How does an antibody grip a patch where acidic side chains sit among an exposed tyrosine, a proline and small nonpolar groups? This site on rat urinary protein 3 poses that problem.

Target sequence: LQCFRCISFDSTGFCYVGRHICQTYPDEICAWVVVTTRDGKFVYGNQSCAECNATTVEHGSLIVSTNCCSATPFCNMVHR

Starting antibody Fv: VH: QITLKESGPTLVKPTQTLTLTCTFSGFSLSQPLMEISWIRQPPGKALEWLASIEWNDDKDYNPSLKSRLTVTKDTSKNQVVLTMTNMDPVDTATYYCARVGRRSLRYWGQGTLVTVSS VL: DIQMTQSPSSLSTSVGDRVTITCRASQDIDYDIAWYQQKPGKAPKLLIYDLIILKSGVASRFSGSGSGTDFTFTISSLQPEDVATYFCQQADTLPLTFGQGTKLEIK

Predicted complex (target, then binder):
Amino acid sequence: LQCFRCISFDSTGFCYVGRHICQTYPDEICAWVVVTTRDGKFVYGNQSCAECNATTVEHGSLIVSTNCCSATPFCNMVHR
Amino acid sequence: QITLKESGPTLVKPTQTLTLTCTFSGFSLSQPLMEISWIRQPPGKALEWLASIEWNDDKDYNPSLKSRLTVTKDTSKNQVVLTMTNMDPVDTATYYCARVGRRSLRYWGQGTLVTVSS
Amino acid sequence: DIQMTQSPSSLSTSVGDRVTITCRASQDIDYDIAWYQQKPGKAPKLLIYDLIILKSGVASRFSGSGSGTDFTFTISSLQPEDVATYFCQQADTLPLTFGQGTKLEIK
């Protein structure tokens, strides 16, 4: 499965660090992570090939949401 | 449920050949992209990558040790075998096999200490 | 071969403190770094691969950053179970090479 890989993307979904394509290893799927403040302001995000479970967790004043998909290649596209 | 285990002699005399077997479960080397590496760690020192073998029988060796190393697989037995010739006391280390993904070592065996001594 | 130089070689700090360990590569390795934890008498455990990706089951207090030749591993709030040796590994070029390790202790 091919996925987007991005070390960091902005609130528009533009990857400003580490834009690439990755191929999943057999126990991986496409993943994307969004980090926001408690009141919902976007801070940053990333995209990857990873062992992925959908979660939402708090880290201090930040909310970290992990999202997973496997239905189609590049399903971890981030929309603006 | 992915496991790997190293087996072989724990004591080897200088100049002898070391043969280690990695037996694994929870995956097969018949599956595409599967890869096993051998790594060693001398007591108190950094890890050193030795060799890798892939599902398609592609092999890679550490250039500094290539003349002494051979890696082979037996897919039907879920085994990978490392052979290292002309052992020396400086080769005393814990030897590990590991399942590789995108050049990171994702699942490790427990390791086996091999001592090279007269 | 690409040399990986870790700093510091040892570190003693308190539970709850932020821990930072650095690795410098002898040449540009892009984003291709992994971080491992090793406890005495145990095999290494992969924590982070592809610079930022946590291995399944790894606590979220661990993180990685950097690019090119300079990389940082961070524990946001040190826990008692984090006492171990930590080391980096470059995944850019064969042979794969490892940092010499940073021994982390609690005061």
């Amino acid at each position: 499965l091919q996925c987007f890989r991005c070390i960091s993307f902005d609130s528009t979904g533009f990857c400003y660090v580490g834009r690439h394509i990755c191929q999943t290893y057999p126990d991986e799927i496409c993943a994307w992570v969004v980090v926001t403040t408690r009141d919902g302001k976007f801070v940053y995000g990333n995209q990857s090939c990873a062992e992925c479970n959908a979660t939402t967790v708090e880290h201090g004043s930040l909310i970290v949401s992990t999202n997973c998909c496997s239905a189609t290649p590049f399903c971890n596209m981030v929309h603006r | 449920q992915i496991t790997l285990k190293e087996s072989g002699p724990t004591l080897v005399k200088p100049t002898q050949t070391l043969t280690l077997t990695c037996t694994f479960s929870g995956f097969s080397l018949s599956q595409p992209l599967m890869e096993i590496s051998w790594i060693r760690q001398p007591p108190g020192k950094a890890l050193e990558w030795l060799a890798s073998i892939e599902w398609n029988d592609d092999k890679d060796y550490n250039p500094s040790l290539k003349s002494r190393l051979t890696v082979t697989k037996d897919t039907s037995k879920n085994q990978v075998v490392l052979t290292m010739t002309n052992m020396d006391p400086v080769d005393t280390a814990t030897y590990y096999c590991a399942r590789v993904g995108r050049r990171s070592l994702r699942y490790w065996g427990q390791g086996t200490l091999v001592t090279v001594s007269s | 071969d690409i040399q990986m130089t870790q700093s510091p070689s040892s570190l003693s700090t308190s539970v709850g403190d932020r821990v930072t360990i650095t690795c410098r590569a002898s040449q540009d390795i892009d984003y291709d770094i992994a971080w491992y934890q090793q406890k005495p008498g145990k095999a290494p455990k992969l924590l982070i691969y592809d610079l930022i990706i946590l291995k399944s089951g790894v606590a979220s207090r661990f993180s990685g950053s950097g690019s090119g030749t300079d990389f940082t591993f961070t524990i946001s709030s040190l826990q008692p179970e984090d006492v171990a040796t930590y080391f980096c590994q470059q995944a850019d070029t064969l042979p794969l090479t490892f940092g010499q390790g940073t021994k982390l202790e609690i005061k």

All structures and binding effects here come from computation rather than experiment. Binder residues carry the prefix VH or VL, and unprefixed residues are the target's. Numbering runs sequentially along each chain.

## Variant 1

Problem: VL I53, in CDR-L2, rests against target S48. Would binding be better or worse after VL I53V?

Solution: Better, as predicted, and the substitution is kept. Valine contacts A50 instead, suggesting that the shorter side chain fits this strand more comfortably.

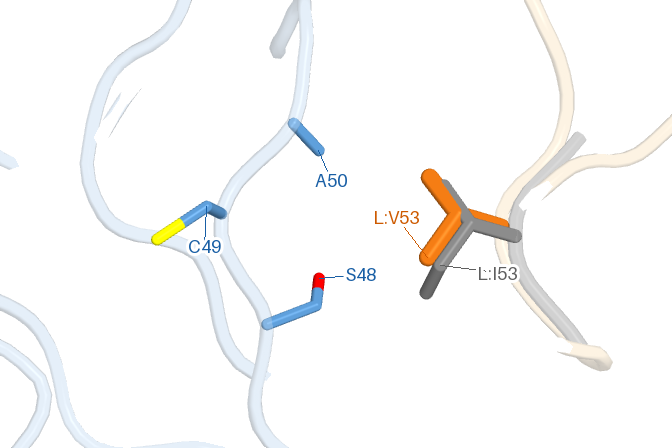
VL I53V beside S48, C49 and A50, with the old side chain gray, the new orange and target residues blue. These views use one predicted model apiece and draw its polar contacts as dashes; the description keeps to bonds found in a majority of the models.

## Variant 2

Problem: In CDR-H3, VH R99 pairs with D27 and hydrogen-bonds to Y25, while VH Y107 hydrogen-bonds to E51. True or false: VH R99I+Y107N binds less well than the best design so far.

Solution: True, predicted binding is far weaker. Isoleucine touches Y25, but the salt bridge and both hydrogen bonds vanish, probably outweighing contacts gained elsewhere. Either substitution could be responsible.

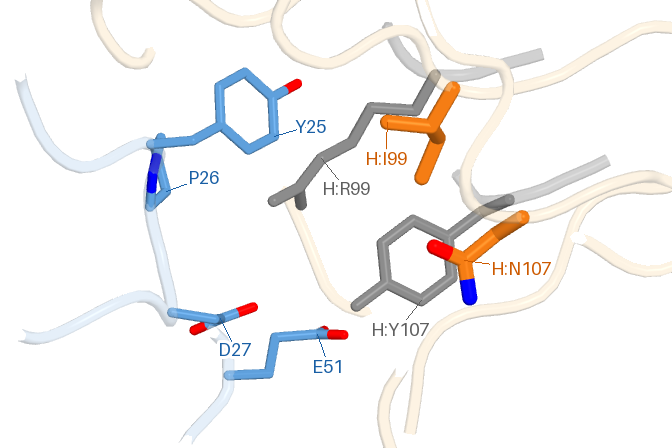
VH R99I+Y107N with Y25, P26, D27 and E51.

## Variant 3

Problem: VH G101 grazes Y25, and VH R102 bonds to E28 and the Q23 backbone. Rate VH G101S+R102L: helps, hurts, or neutral?

Solution: It hurts predicted binding greatly, and no reliable pose emerges. Leucine cannot replace arginine's polar bonds, and losing glycine may also strain CDR-H3.

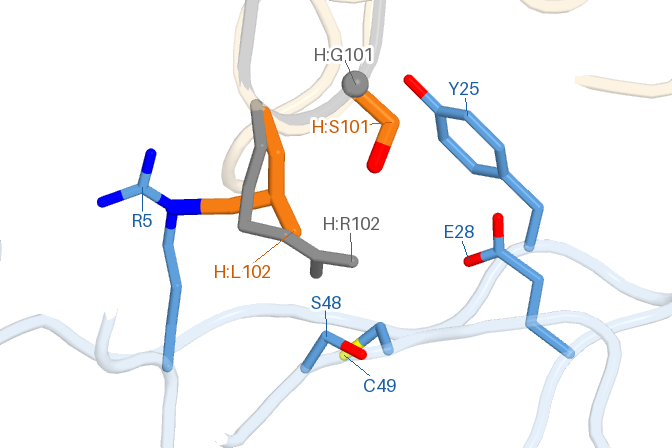
VH G101S+R102L near R5, Y25, E28, S48 and C49, with the old binder overlaid on the new pose.

## Variant 4

Problem: VH S30 in CDR-H1 and VL L94 in CDR-L3 make no lasting target contact. Would binding be better or worse after VH S30T + VL L94N?

Solution: Slightly better in the model, so both carry forward. Neither new residue engages the target, leaving the gain unexplained.

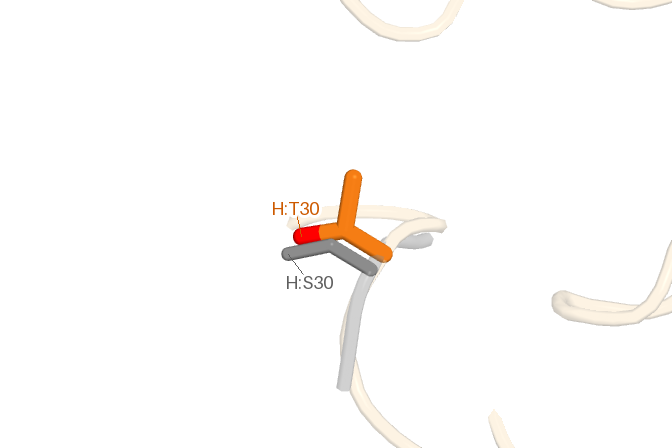
VH S30T, with no target residue close enough to draw.

## Variant 5

Problem: VH R102 bonds to E28 and the backbones of Q23 and C49, while VL K55 in CDR-L2 pairs with E51. True or false: VH R102Y + VL K55H weakens binding.

Solution: True, it is expected to bind far less well. The pose is uncertain, but tyrosine and a mostly neutral histidine probably cannot replace the two positive charges.

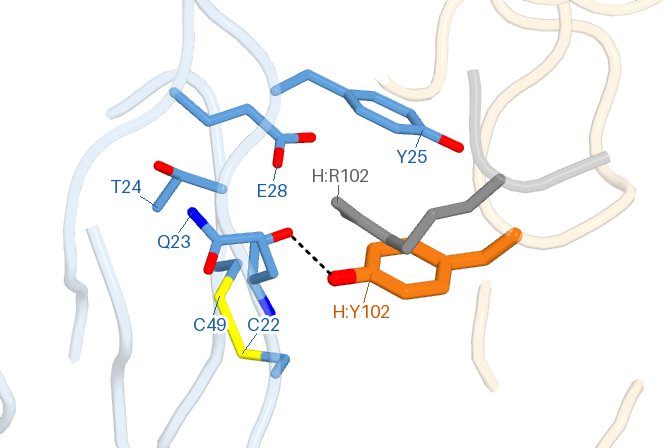
VH R102Y with Q23, Y25, E28 and C49.

## Variant 6

Problem: VH M34 in CDR-H1 lies against P26, and the VH V100 backbone in CDR-H3 hydrogen-bonds to Y25. Does VH M34I+V100T help, hurt, or change nothing?

Solution: It helps slightly in the prediction, and both are kept. The same contacts persist. Stiffer isoleucine may suit the proline ring, but its effect cannot be separated from threonine's.

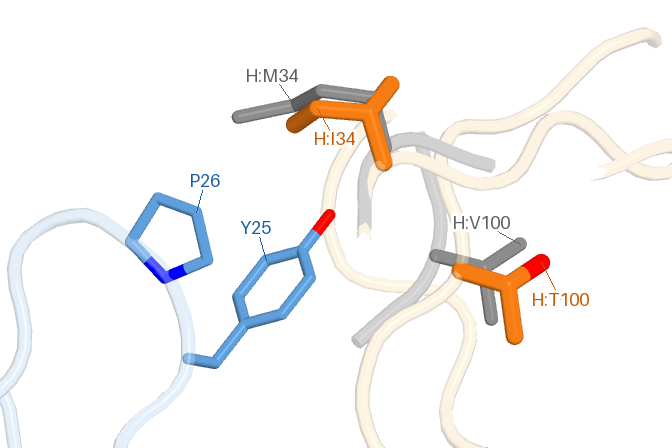
VH M34I+V100T beside Y25 and P26.

## Variant 7

Problem: VL V53 sits against A50. Would binding be better or worse after VL V53T?

Solution: Worse, the model suggests. Threonine only brushes S48, C49 and A50. It is about valine's size, so its hydroxyl probably suits this spot less than a methyl does.

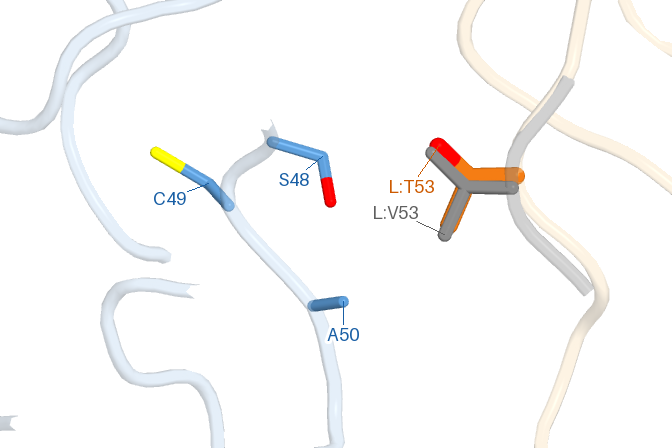
VL V53T beside S48, C49 and A50.

## Variant 8

Problem: VL K55 forms a salt bridge with E51. True or false: VL K55R falls short of the best design so far.

Solution: True, modelled binding is weaker. The bridge survives, but VH R99 and VH T100 lose their hydrogen bonds to Y25. The bulkier charged group may shift the interface.

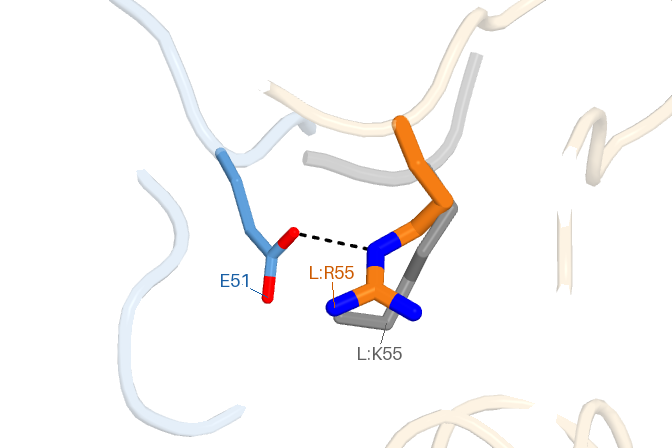
VL K55R with E51.

## Variant 9

Problem: Neither VH Q31 in CDR-H1 nor VL T93 in CDR-L3 consistently touches the target. Rate VH Q31T + VL T93E: helps, hurts, or neutral?

Solution: Neutral, by prediction, and neither is kept. The threonine just grazes P26 and the glutamate finds no partner, so both seem peripheral.

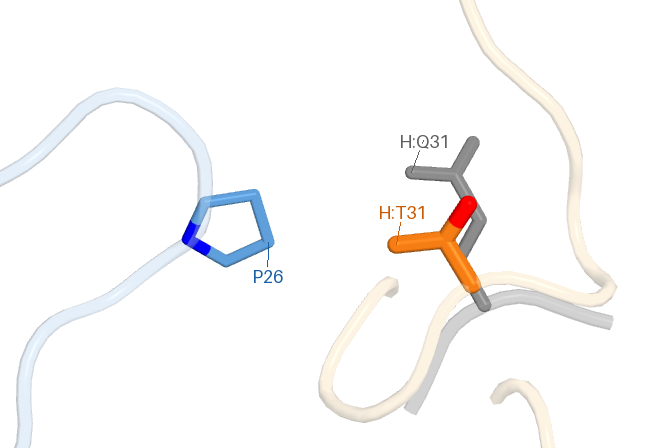
VH Q31T near P26.

## Variant 10

Problem: VH R106 in CDR-H3 leans on Y25 and pairs with E28. Would binding be better or worse after VH R106N?

Solution: Far worse, as computed. Asparagine loses both contacts and scarcely reaches E51, while neighbouring hydrogen bonds to Y25 disappear. Arginine's length and charge probably both matter.

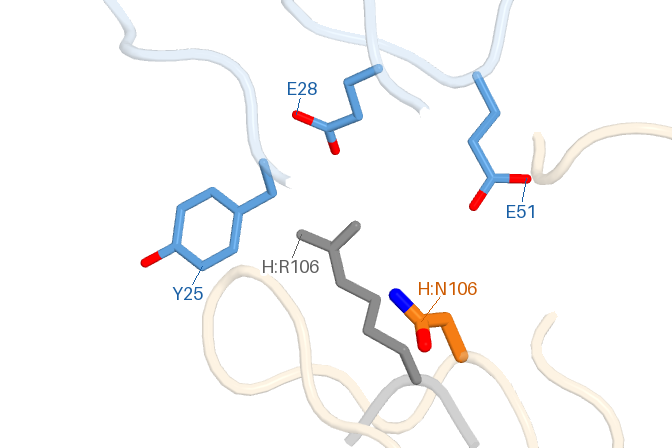
VH R106N with Y25, E28 and E51.

## Variant 11

Problem: VL V53 contacts A50. True or false: reverting it with VL V53I weakens the best design so far.

Solution: True, predicted binding drops. Isoleucine moves back to S48, and VH R106 loses its packing against Y25. The extra carbon again seems awkward.

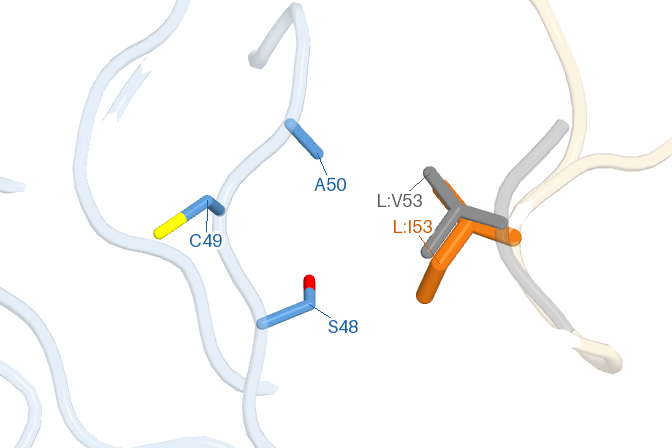
VL V53I beside S48, C49 and A50.

## Variant 12

Problem: VL V53 meets A50, whereas VL T93 has no regular target partner. Rate VL V53T+T93S: helps, hurts, or neutral?

Solution: It hurts in the model. Threonine keeps the A50 contact this time, and serine engages nothing. Since VL V53T also lost alone, its polarity is the likelier cause.

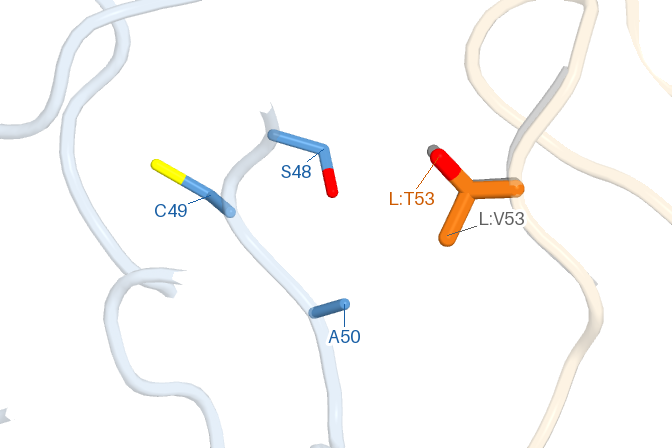
VL V53T with S48, C49 and A50.

## Variant 13

Problem: VH I34 rests on P26, while VL L54 in CDR-L2 makes no stable target contact. Would binding be better or worse after VH I34M + VL L54Y?

Solution: Slightly worse, by prediction. Methionine still meets P26 and tyrosine adds no contact. Losses elsewhere, including the hydrogen bond from VH Y107 to E51, suggest an indirect effect of either substitution.

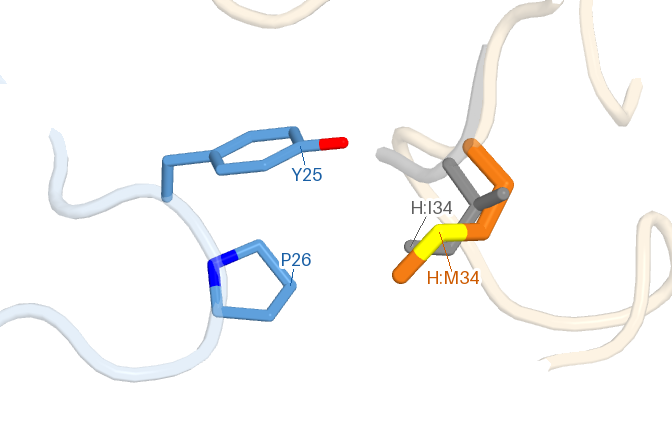
VH I34M beside Y25 and P26.

## Variant 14

Problem: VL V53 and VL K55 engage the adjacent A50 and E51. True or false: VL V53W+K55Y binds less well.

Solution: True, computed binding is far poorer, with no dependable pose. Tryptophan may crowd the strand, and tyrosine cannot form lysine's salt bridge.

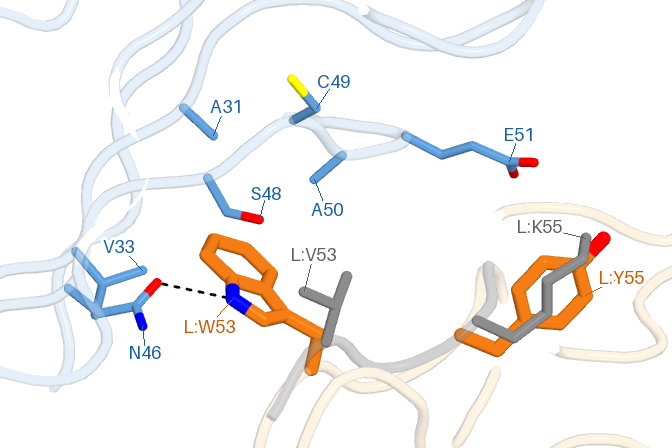
VL V53W+K55Y near N46, S48, A50 and E51.

## Variant 15

Problem: VH R102 holds E28 and the Q23 backbone, and VH Y107 hydrogen-bonds to E51. Does VH R102V+Y107K help, hurt, or change nothing?

Solution: It is predicted to hurt greatly. Neither replacement keeps a steady contact. Net charge is unchanged, which suggests that the placement of charge matters.

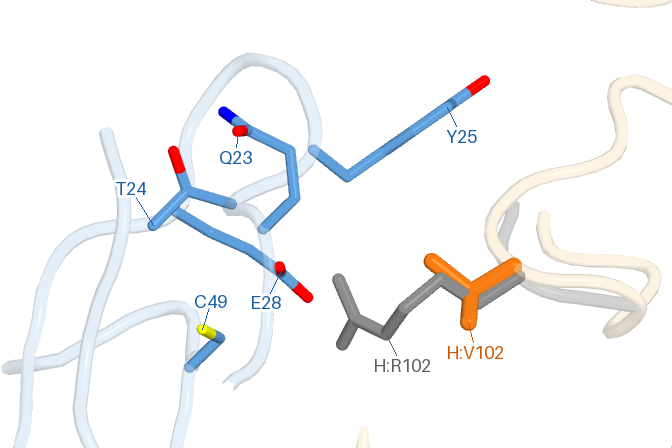
VH R102V with Q23, Y25, E28 and C49.

## Variant 16

Problem: VH P32 in CDR-H1 lightly touches P26. Would binding be better or worse after VH P32E?

Solution: Slightly better in the prediction, and it is kept. Glutamate also only skims P26, so the contacts offer no explanation.

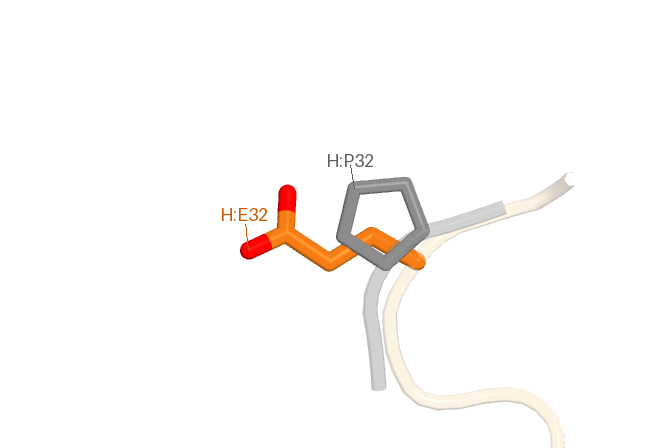
VH P32E, with no target residue near enough to show.

## What this target wants

The best design overall combines VH S30T+P32E+M34I+V100T with VL I53V+L94N. Its interface is modelled confidently, and it is predicted to bind far better than the start.

Final sequence: VH: QITLKESGPTLVKPTQTLTLTCTFSGFSLTQELIEISWIRQPPGKALEWLASIEWNDDKDYNPSLKSRLTVTKDTSKNQVVLTMTNMDPVDTATYYCARTGRRSLRYWGQGTLVTVSS VL: DIQMTQSPSSLSTSVGDRVTITCRASQDIDYDIAWYQQKPGKAPKLLIYDLIVLKSGVASRFSGSGSGTDFTFTISSLQPEDVATYFCQQADTNPLTFGQGTKLEIK

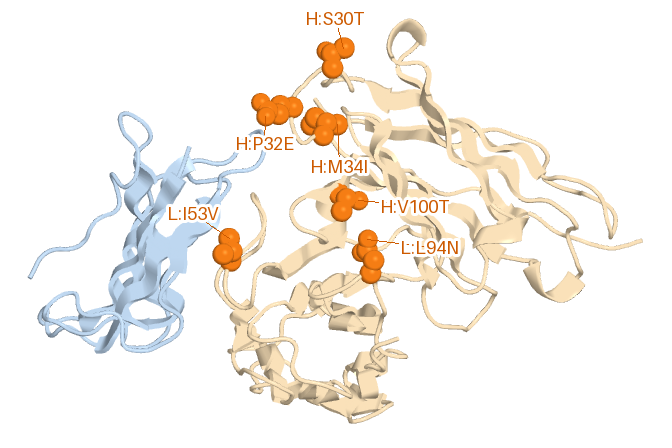
The final complex, with the target pale blue, the binder pale orange and substituted side chains as orange spheres.

The predictions favor precisely placed positive charges: VH R99 at D27, VH R102 and VH R106 at E28, and lysine rather than arginine at VL 55 for E51. VL Y49 and VH Y107 add hydrogen bonds to those glutamates. The evidence for VH R99, VH R102 and VH Y107 comes from paired substitutions.

They also favor small, nonpolar valine at VL 53 against A50. Further packing, never varied here, comes from VH L33 on Y25 and from VL Y31, VL L51 and VL I52 around I7. The models argue against removing the salt bridges or making VL 53 larger or more polar, while changes around the rim bring slight predicted gains at most.